Target, a DUF3617 family protein from Sphingomonadales (possibly one domain of it): MTHWIALPIALLALLAVPGHTQNPQPGAMPALATVEPGQWFLKSRTSASGNRSVCVQDVRALLQVVHGTAACNRFVIANSARETTVHYTCPGSGHGRTTIKVETARLIQIESQGIVKQEPFAVEFEARRTGECKVAARAALR

Starting binder, a 113-residue nanobody, numbered sequentially rather than by an antibody scheme: EVQLVESGGGVVQPGGSLRLSCVASRIIVRLSAMAWYRQTPGNQRDWLATIYRNGDLYYADSVKGRFTVSRDNAKNTVYLQMNSLRPEDTALYYCRDILSDYWGQGTLVTVSS

Predicted complex (target, then binder):
């Protein structure tokens, strides 16, 4: 399966204006490459009040939903065709560990745990793509 | 509905040790994220320690090195081992299931000479 190694060039273009990497390991996340951007409904498996709808332009934003748009550094812990686990750190705002399991291009499972603002968090979402993003949400997830 | 029952609180001298227990019903401790908090009068609850489903252990800086969270999956129980206790550790101690946001009733710990 050599095409995954070559495929993630588009992901690097989203992170940096200049340059690219010819070596996508270990930062490559082939499972997320199959996920469609758009409007997503995140249904909490543990609390109805935790449900949310988000506009996803860059699917990697789903790795840090609890930290939102905070500037965080990511380290890929485990990676496969349908699943990725990432540890991320957000200076001054905590850290998290997120596993995304991709069931289809429009259906994923998200489990995330960590610390936000000195409080523990744990969330479990079933996320489904519901359509195209609305204009008002385009700047929320880049 | 979920029930969490804390026990093991009591009166202890400075430098002493206590082990708190949190027995859960209607959830499986091994499959959840379980945390300990404490509260002094007039203050918000302070997070102390968490054990996640995958076994990861997280501690607040104020208790790191003195407190240890663990679980016994066969007894559906979470523990807080508290060592080198200080008078400022006097508080009502709560167990919480983070995933469902259920809380226990609390168990009182008093550290005094």
């Amino acid at each position: 399966m050599t095409h995954w190694i070559a495929l993630p060039i588009a992901l690097l273009a989203l992170l940096a204006v200049p340059g690219h990497t010819q070596n996508p390991q270990p930062g490559a996340m082939p499972a997320l490459a199959t996920v469609e951007p758009g409007q997503w409904f995140l249904k909490s498996r543990t609390s109805a009040s935790g449900n949310r709808s988000v506009c996803v332009q860059d699917v990697r934003a789903l790795l840090q939903v609890v930290h939102g748009t905070a500037a965080c550094n990511r380290f890929v812990i485990a990676n496969s065709a349908r699943e990725t686990t990432v540890h991320y750190t957000c200076p001054g705002s905590g850290h998290g560990r997120t596993t995304i399991k991709v069931e289809t291009a429009r259906l994923i499972q998200i489990e995330s745990q960590g610390i936000v603002k000195q409080e523990p968090f744990a969330v479990e979402f079933e996320a489904r793509r519901t359509g195209e993003c609305k204009v008002a949400a385009r700047a929320a997830l880049r | 509905e979920v029930q969490l029952v804390e026990s093991g609180g009591g009166v202890v001298q400075p430098g002493g040790s206590l082990r708190l227990s949190c027995v859960a019903s209607r959830i499986i401790v091994r499959l959840s994220a379980m945390a300990w908090y404490r509260q002094t009068p007039g203050n918000q609850r302070d997070w102390l320690a968490t054990i996640y489903r995958n076994g990861d252990l997280y501690y607040a800086d104020s208790v790191k090195g003195r407190f240890t969270v663990s679980r016994d999956n066969a007894k559906n129980t979470v523990y807080l081992q508290m060592n080198s206790l200080r008078p400022e550790d006097t508080a009502l101690y709560y167990c919480r299931d983070i995933l469902s946001d259920y809380w226990g009733q609390g168990t009182l710990v008093t550290v005094s000479s």

The site lay mainly on the target's strands, taking in His95, Arg97 and much of Glu111 to Glu124, with Thr46 on a loop. The nanobody met it through CDR2, CDR3 and framework residues Tyr37 and Trp47. All structures and binding outcomes here were computed, not measured. Each variant was made from the best design so far, the baseline.

With asparagine in place of Asp56 (CDR2) and leucine in place of Ile98 (CDR3), predicted affinity fell sharply. Asp56 had formed a salt bridge with target Arg97 and a hydrogen bond to Gln113, while Ile98 had rested on target Pro120, Phe121 and Ala122. Losing the charge may have mattered, but no reliable pose emerged and the edits could not be separated.

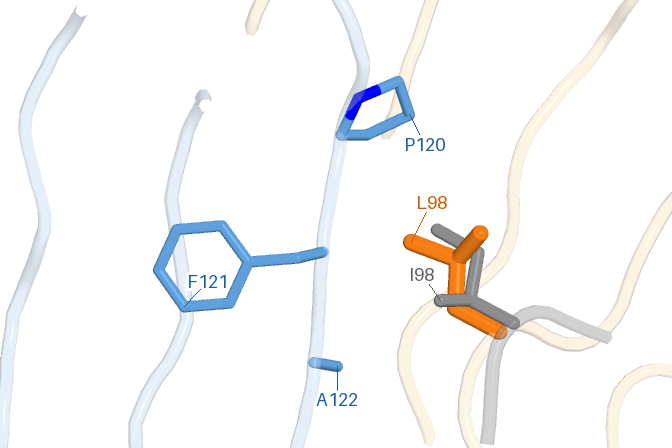
Leucine in place of Ile98 near target Pro120, Phe121 and Ala122, with the old side chain gray, the new one orange and target residues blue. Dashes in these pictures mark polar contacts in a single prediction; the description keeps to bonds found in a majority of the models.

Benchmarked against the baseline, threonine in place of Tyr52 (CDR2) ranked far lower for predicted binding. The tyrosine had lain against target Gln113 and Ala122 and hydrogen-bonded to the backbone of Gly114 and Phe121. The complex could not be modelled confidently; threonine was probably too short to cover that surface.

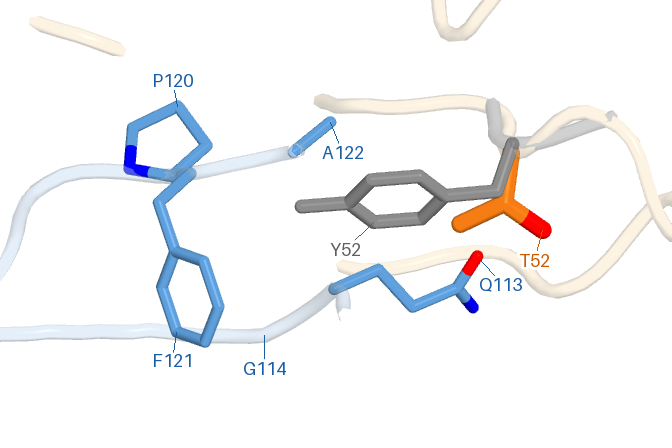
Threonine in place of Tyr52, overlaid on the baseline pose near target Gln113, Gly114 and Ala122.

The variant with arginine in place of Tyr52 and threonine in place of Asp56 was predicted to bind much worse. It had no dependable pose. Removing the ring and the acidic partner of target Arg97, while adding positive charge nearby, offered several possible causes.

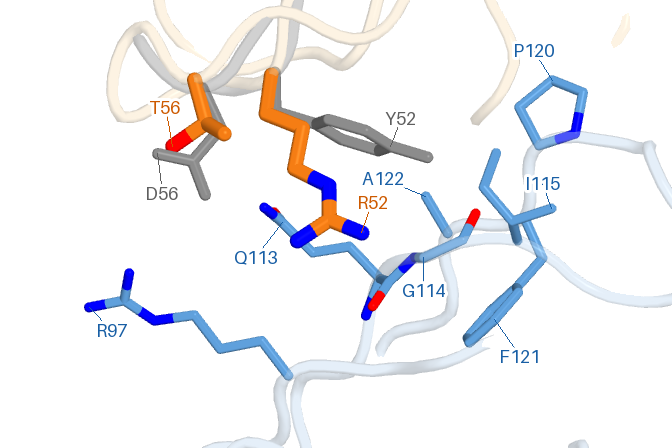
Arginine at 52 and threonine at 56, overlaid on the baseline pose near target Arg97, Gln113 and Gly114.

With leucine in place of Ile98 and phenylalanine in place of Leu99 (CDR3), the complex was expected to form about as readily. Leu98 touched only target Pro120. Phe99 kept Thr46 and Ala122 but lost the Glu124 contact and the backbone hydrogen bond to Thr46. This tolerance cast suspicion on Asn56 in the first variant.

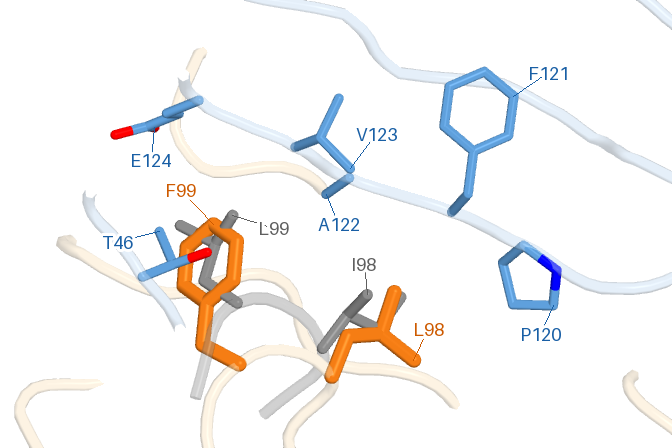
Leucine at 98 and phenylalanine at 99 near target Thr46, Pro120 and Ala122.

Swapping in tyrosine in place of Arg53 (CDR2) and phenylalanine in place of Ile98 gave a far weaker predicted binder. Arg53 had paired with target Glu111 and Glu124, which neutral tyrosine could not do, and a ring at 98 may have crowded the target strand. Without a credible pose, both explanations remained open.

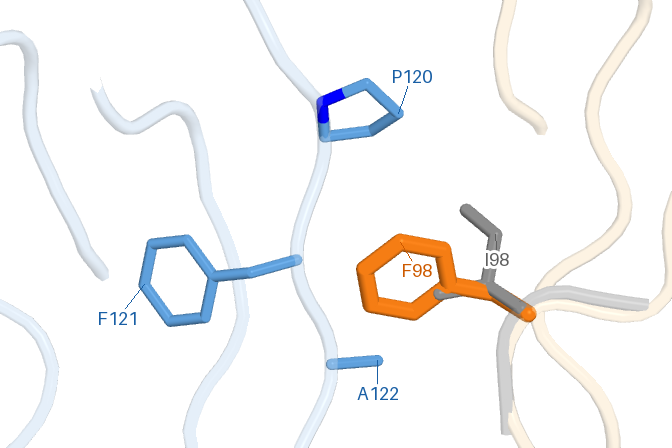
Phenylalanine in place of Ile98, overlaid on the baseline pose near target Pro120, Phe121 and Ala122.

With lysine in place of Arg96 (CDR3) and phenylalanine in place of Leu99, predicted affinity dropped steeply. No trustworthy pose was found. Phe99 had been tolerated alongside Leu98, which pointed tentatively to the lysine, although Arg96's faint contact with target Glu119 hardly explained the loss.

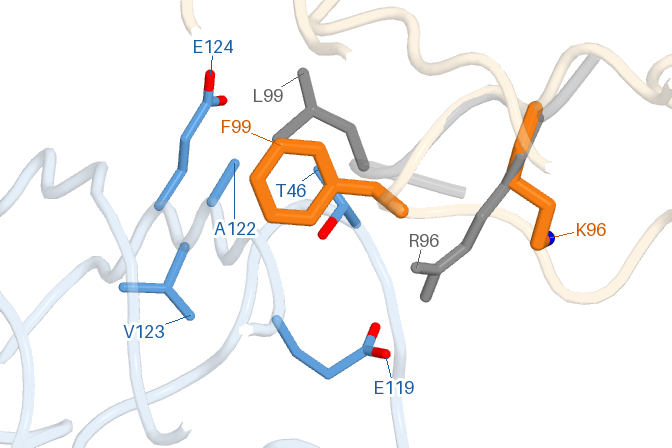
Lysine at 96 and phenylalanine at 99, overlaid on the baseline pose near target Thr46, Glu119 and Ala122.

Leucine in place of Ser32 (CDR1) with aspartate in place of Tyr58 (CDR2) ranked above the baseline for predicted binding. Tyr58 had leaned on target His95, Gly114 and Ile115; aspartate, a good hydrogen-bond acceptor, bonded to His95 and still touched Ile115. Binder Thr50 gained contact with Pro120, while Tyr52 lost its bond to Phe121. Neither residue at 32 engaged the target steadily, but the edits were not tested apart, and both were carried forward.

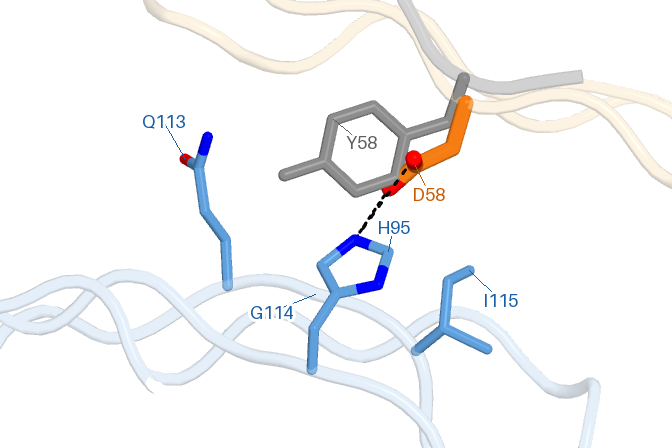
Aspartate in place of Tyr58 near target His95, Gly114 and Ile115.

The variant with glutamate in place of Asp58 and tryptophan in place of Ile98 was predicted to bind far worse. Its pose was uncertain. The longer acid may have misaligned the bond to target His95, or the bulky indole may not have fitted against Pro120 to Ala122.

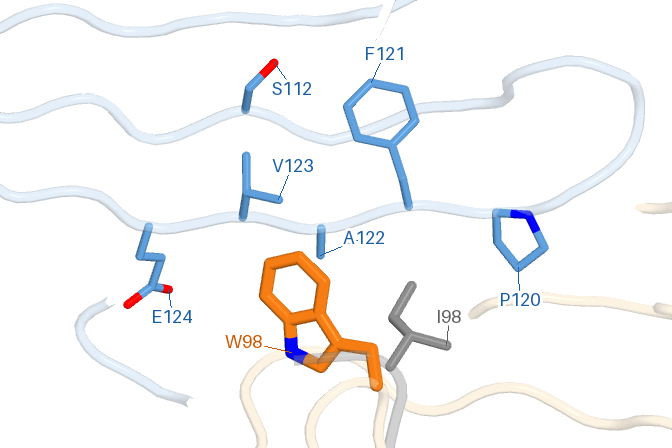
Tryptophan in place of Ile98, overlaid on the baseline pose near target Pro120, Phe121 and Ala122.

With serine in place of Leu99, the complex was expected to form more readily. Serine kept only the packing against target Thr46, giving up Ala122, Glu124 and the backbone bond, and Ile98 also left Ala122. However, binder Leu32 now settled onto Thr46, Ala122 and Val123, suggesting that the smaller residue had made room for it. Ser99 joined the baseline.

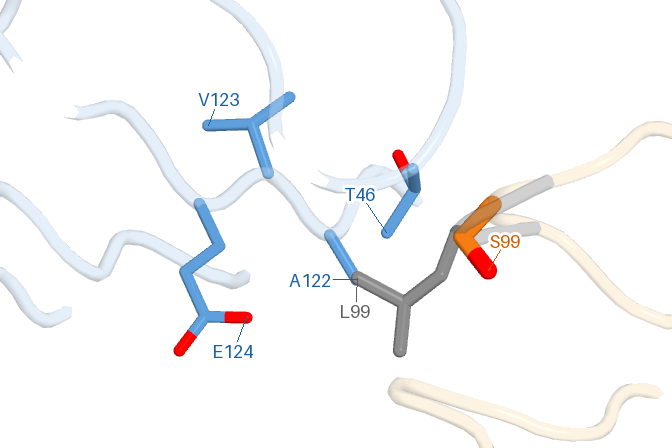
Serine in place of Leu99 near target Thr46, Ala122 and Glu124.

Swapping in tryptophan in place of Leu32 gave a weaker predicted binder. Leucine had covered target Thr46 and Ala122 to Glu124, whereas tryptophan, apparently too large, reached only Thr46. A salt bridge that binder Arg96 had by then formed with Glu119 was also lost, and new contacts from binder Tyr37, Ile98 and Ser99 did not compensate.

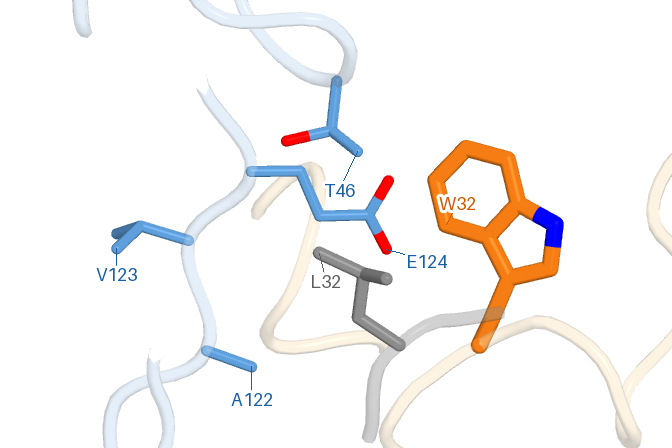
Tryptophan in place of Leu32 near target Thr46, Ala122, Val123 and Glu124.

With valine in place of Leu32 and aspartate in place of Asn54 (CDR2), predicted affinity diminished. Valine, perhaps too short, made no lasting target contact. Asn54 had hydrogen-bonded to target Gln113, but aspartate only grazed it and Arg97. Either loss could have contributed.

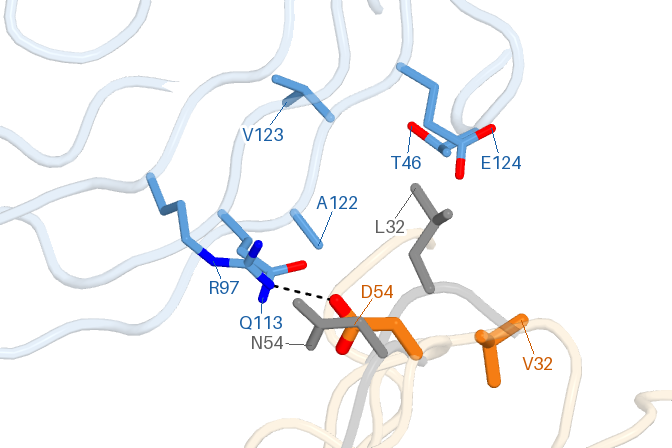
Valine at 32 and aspartate at 54 near target Thr46, Arg97, Gln113 and Ala122.

Against the baseline, serine in place of Tyr52 ranked far lower for predicted binding. The ring had covered target Gln113 and Gly114, with a hydrogen bond to the Gly114 backbone. As with threonine, no reliable pose remained, suggesting that a hydroxyl on a short side chain was no substitute.

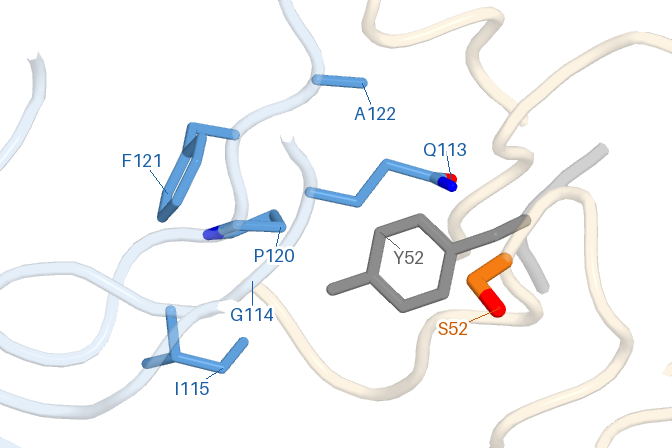
Serine in place of Tyr52 near target Gln113 and Gly114.

The variant with leucine in place of Asn54 and valine in place of Ser99 was predicted to bind much worse. Leucine could not hydrogen-bond to target Gln113. Valine still touched Thr46, but binder Leu32 lost Thr46, Ala122 and Val123, possibly crowded out by the branched side chain.

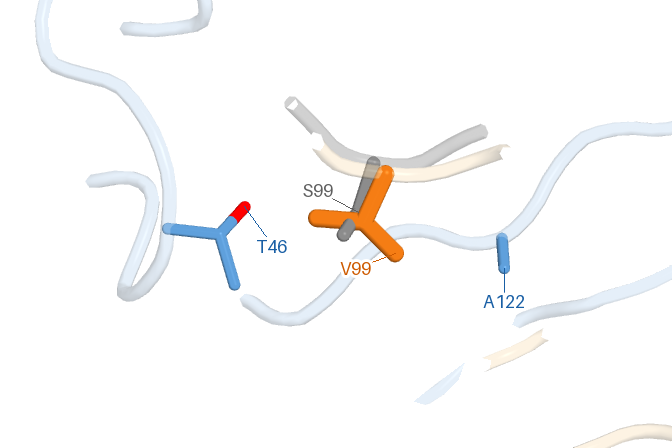
Valine in place of Ser99 near target Thr46 and Ala122.

With methionine in place of Tyr52 and histidine in place of Asn54, the complex was expected to form less readily. Methionine preserved the packing on target Gln113 and Gly114 without the backbone bond, and histidine traded the Gln113 hydrogen bond for contact with Arg97. Binder Tyr37 gained Pro120, but Leu32 again lost Thr46, Ala122 and Val123, this time with Ser99 intact.

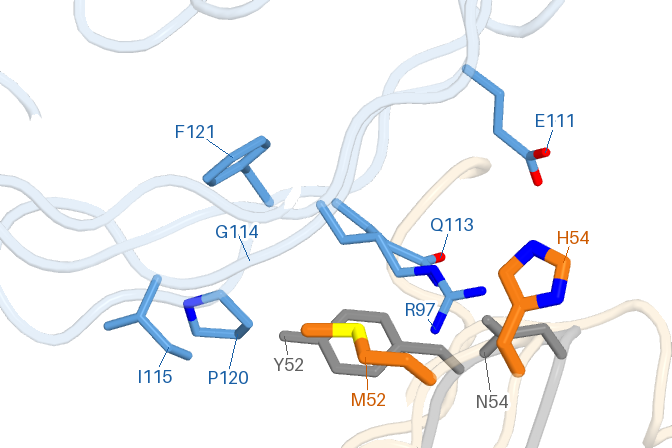
Methionine at 52 and histidine at 54 near target Arg97, Gln113 and Gly114.

Swapping in phenylalanine in place of Tyr52 and valine in place of Ile98 gave a stronger predicted binder. Phenylalanine lost the bond to target Gly114 but packed against Gln113, Gly114 and now Ala122, implying that the ring mattered more than the hydroxyl. Valine kept isoleucine's contacts with Pro120 and Phe121. Neither edit was isolated, and both entered the baseline.

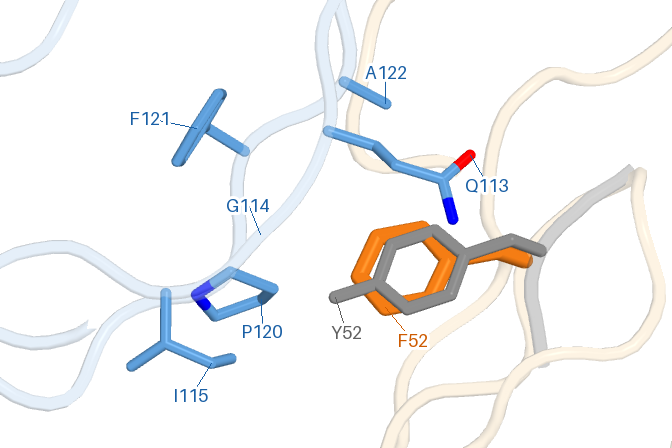
Phenylalanine in place of Tyr52 near target Gln113, Gly114 and Ala122.

With glutamine in place of Asp56, predicted affinity was essentially retained. Both residues hydrogen-bonded to target Gln113. Asp56 no longer paired with Arg97 in this baseline, which may explain why its charge was dispensable here. The baseline kept aspartate.

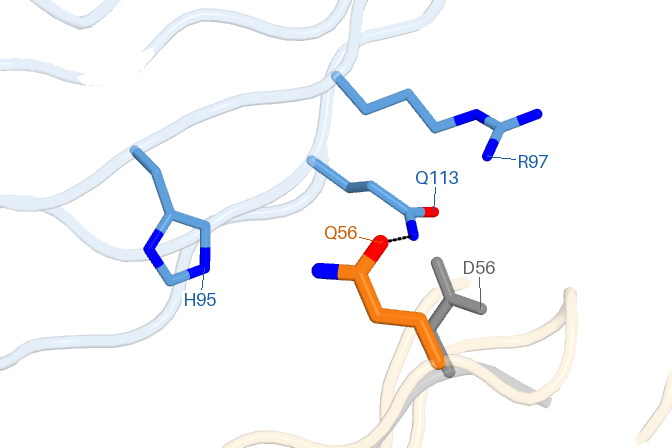
Glutamine in place of Asp56 near target His95, Arg97 and Gln113.

Aspartate in place of Leu32 with proline in place of Phe52 ranked far below the baseline for predicted binding. Aspartate replaced nonpolar packing with a probably repulsive charge beside target Glu124, and proline touched only Gln113. The hydrogen bonds from binder Asn54 and Asp56 to Gln113 gave way to a backbone bond from Asn54, and new Ala122 contacts from Val98 and Ser99 did not offset the losses.

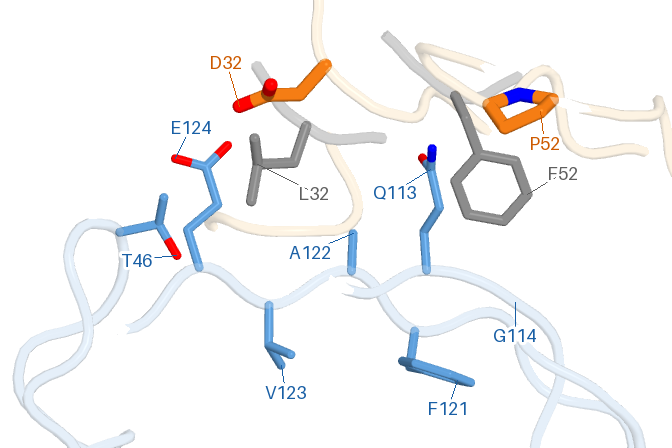
Aspartate at 32 and proline at 52 near target Gln113, Ala122 and Glu124.

The best design overall carried Leu32, Phe52, Asp58, Val98 and Ser99. It had a confidently modelled interface and was predicted to bind far better than the starting nanobody.

Final sequence: EVQLVESGGGVVQPGGSLRLSCVASRIIVRLLAMAWYRQTPGNQRDWLATIFRNGDLDYADSVKGRFTVSRDNAKNTVYLQMNSLRPEDTALYYCRDVSSDYWGQGTLVTVSS

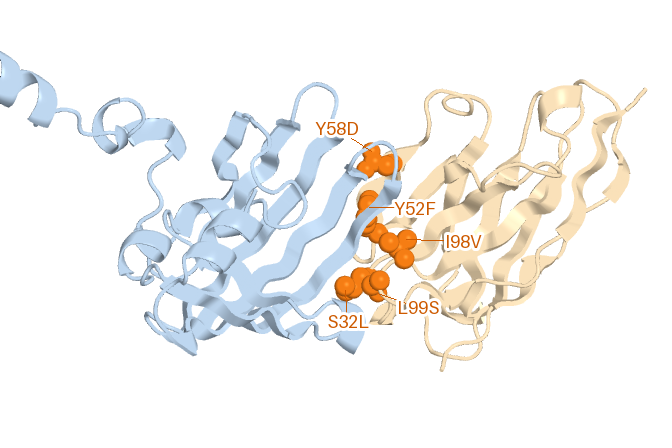
The whole final complex, with the target pale blue, the binder pale orange and side chains that differ from the start as orange spheres.

For this target, the predictions favored closely fitted nonpolar packing in the middle of the site. That meant an aromatic ring at binder position 52 over target Gln113, Gly114 and Ala122, a modest aliphatic residue at 98 against Pro120 and Phe121, and leucine at 32 on Thr46 and Ala122 to Glu124, with a small serine at 99 apparently leaving it room. Binder Trp47 and Thr50 also covered Pro120.

Around this core, the favored design placed Asp58 at target His95, hydrogen-bonding side chains at 54 and 56 beside Gln113, Arg53 opposite Glu124, and Arg96 and Tyr37 at Glu119. The predictions argued most clearly against short polar residues at 52 and tryptophan at 32. On the weaker evidence of paired edits, they also disfavored aromatics at 98, valine or aspartate at 32, and replacing Arg53, Asn54 or Arg96.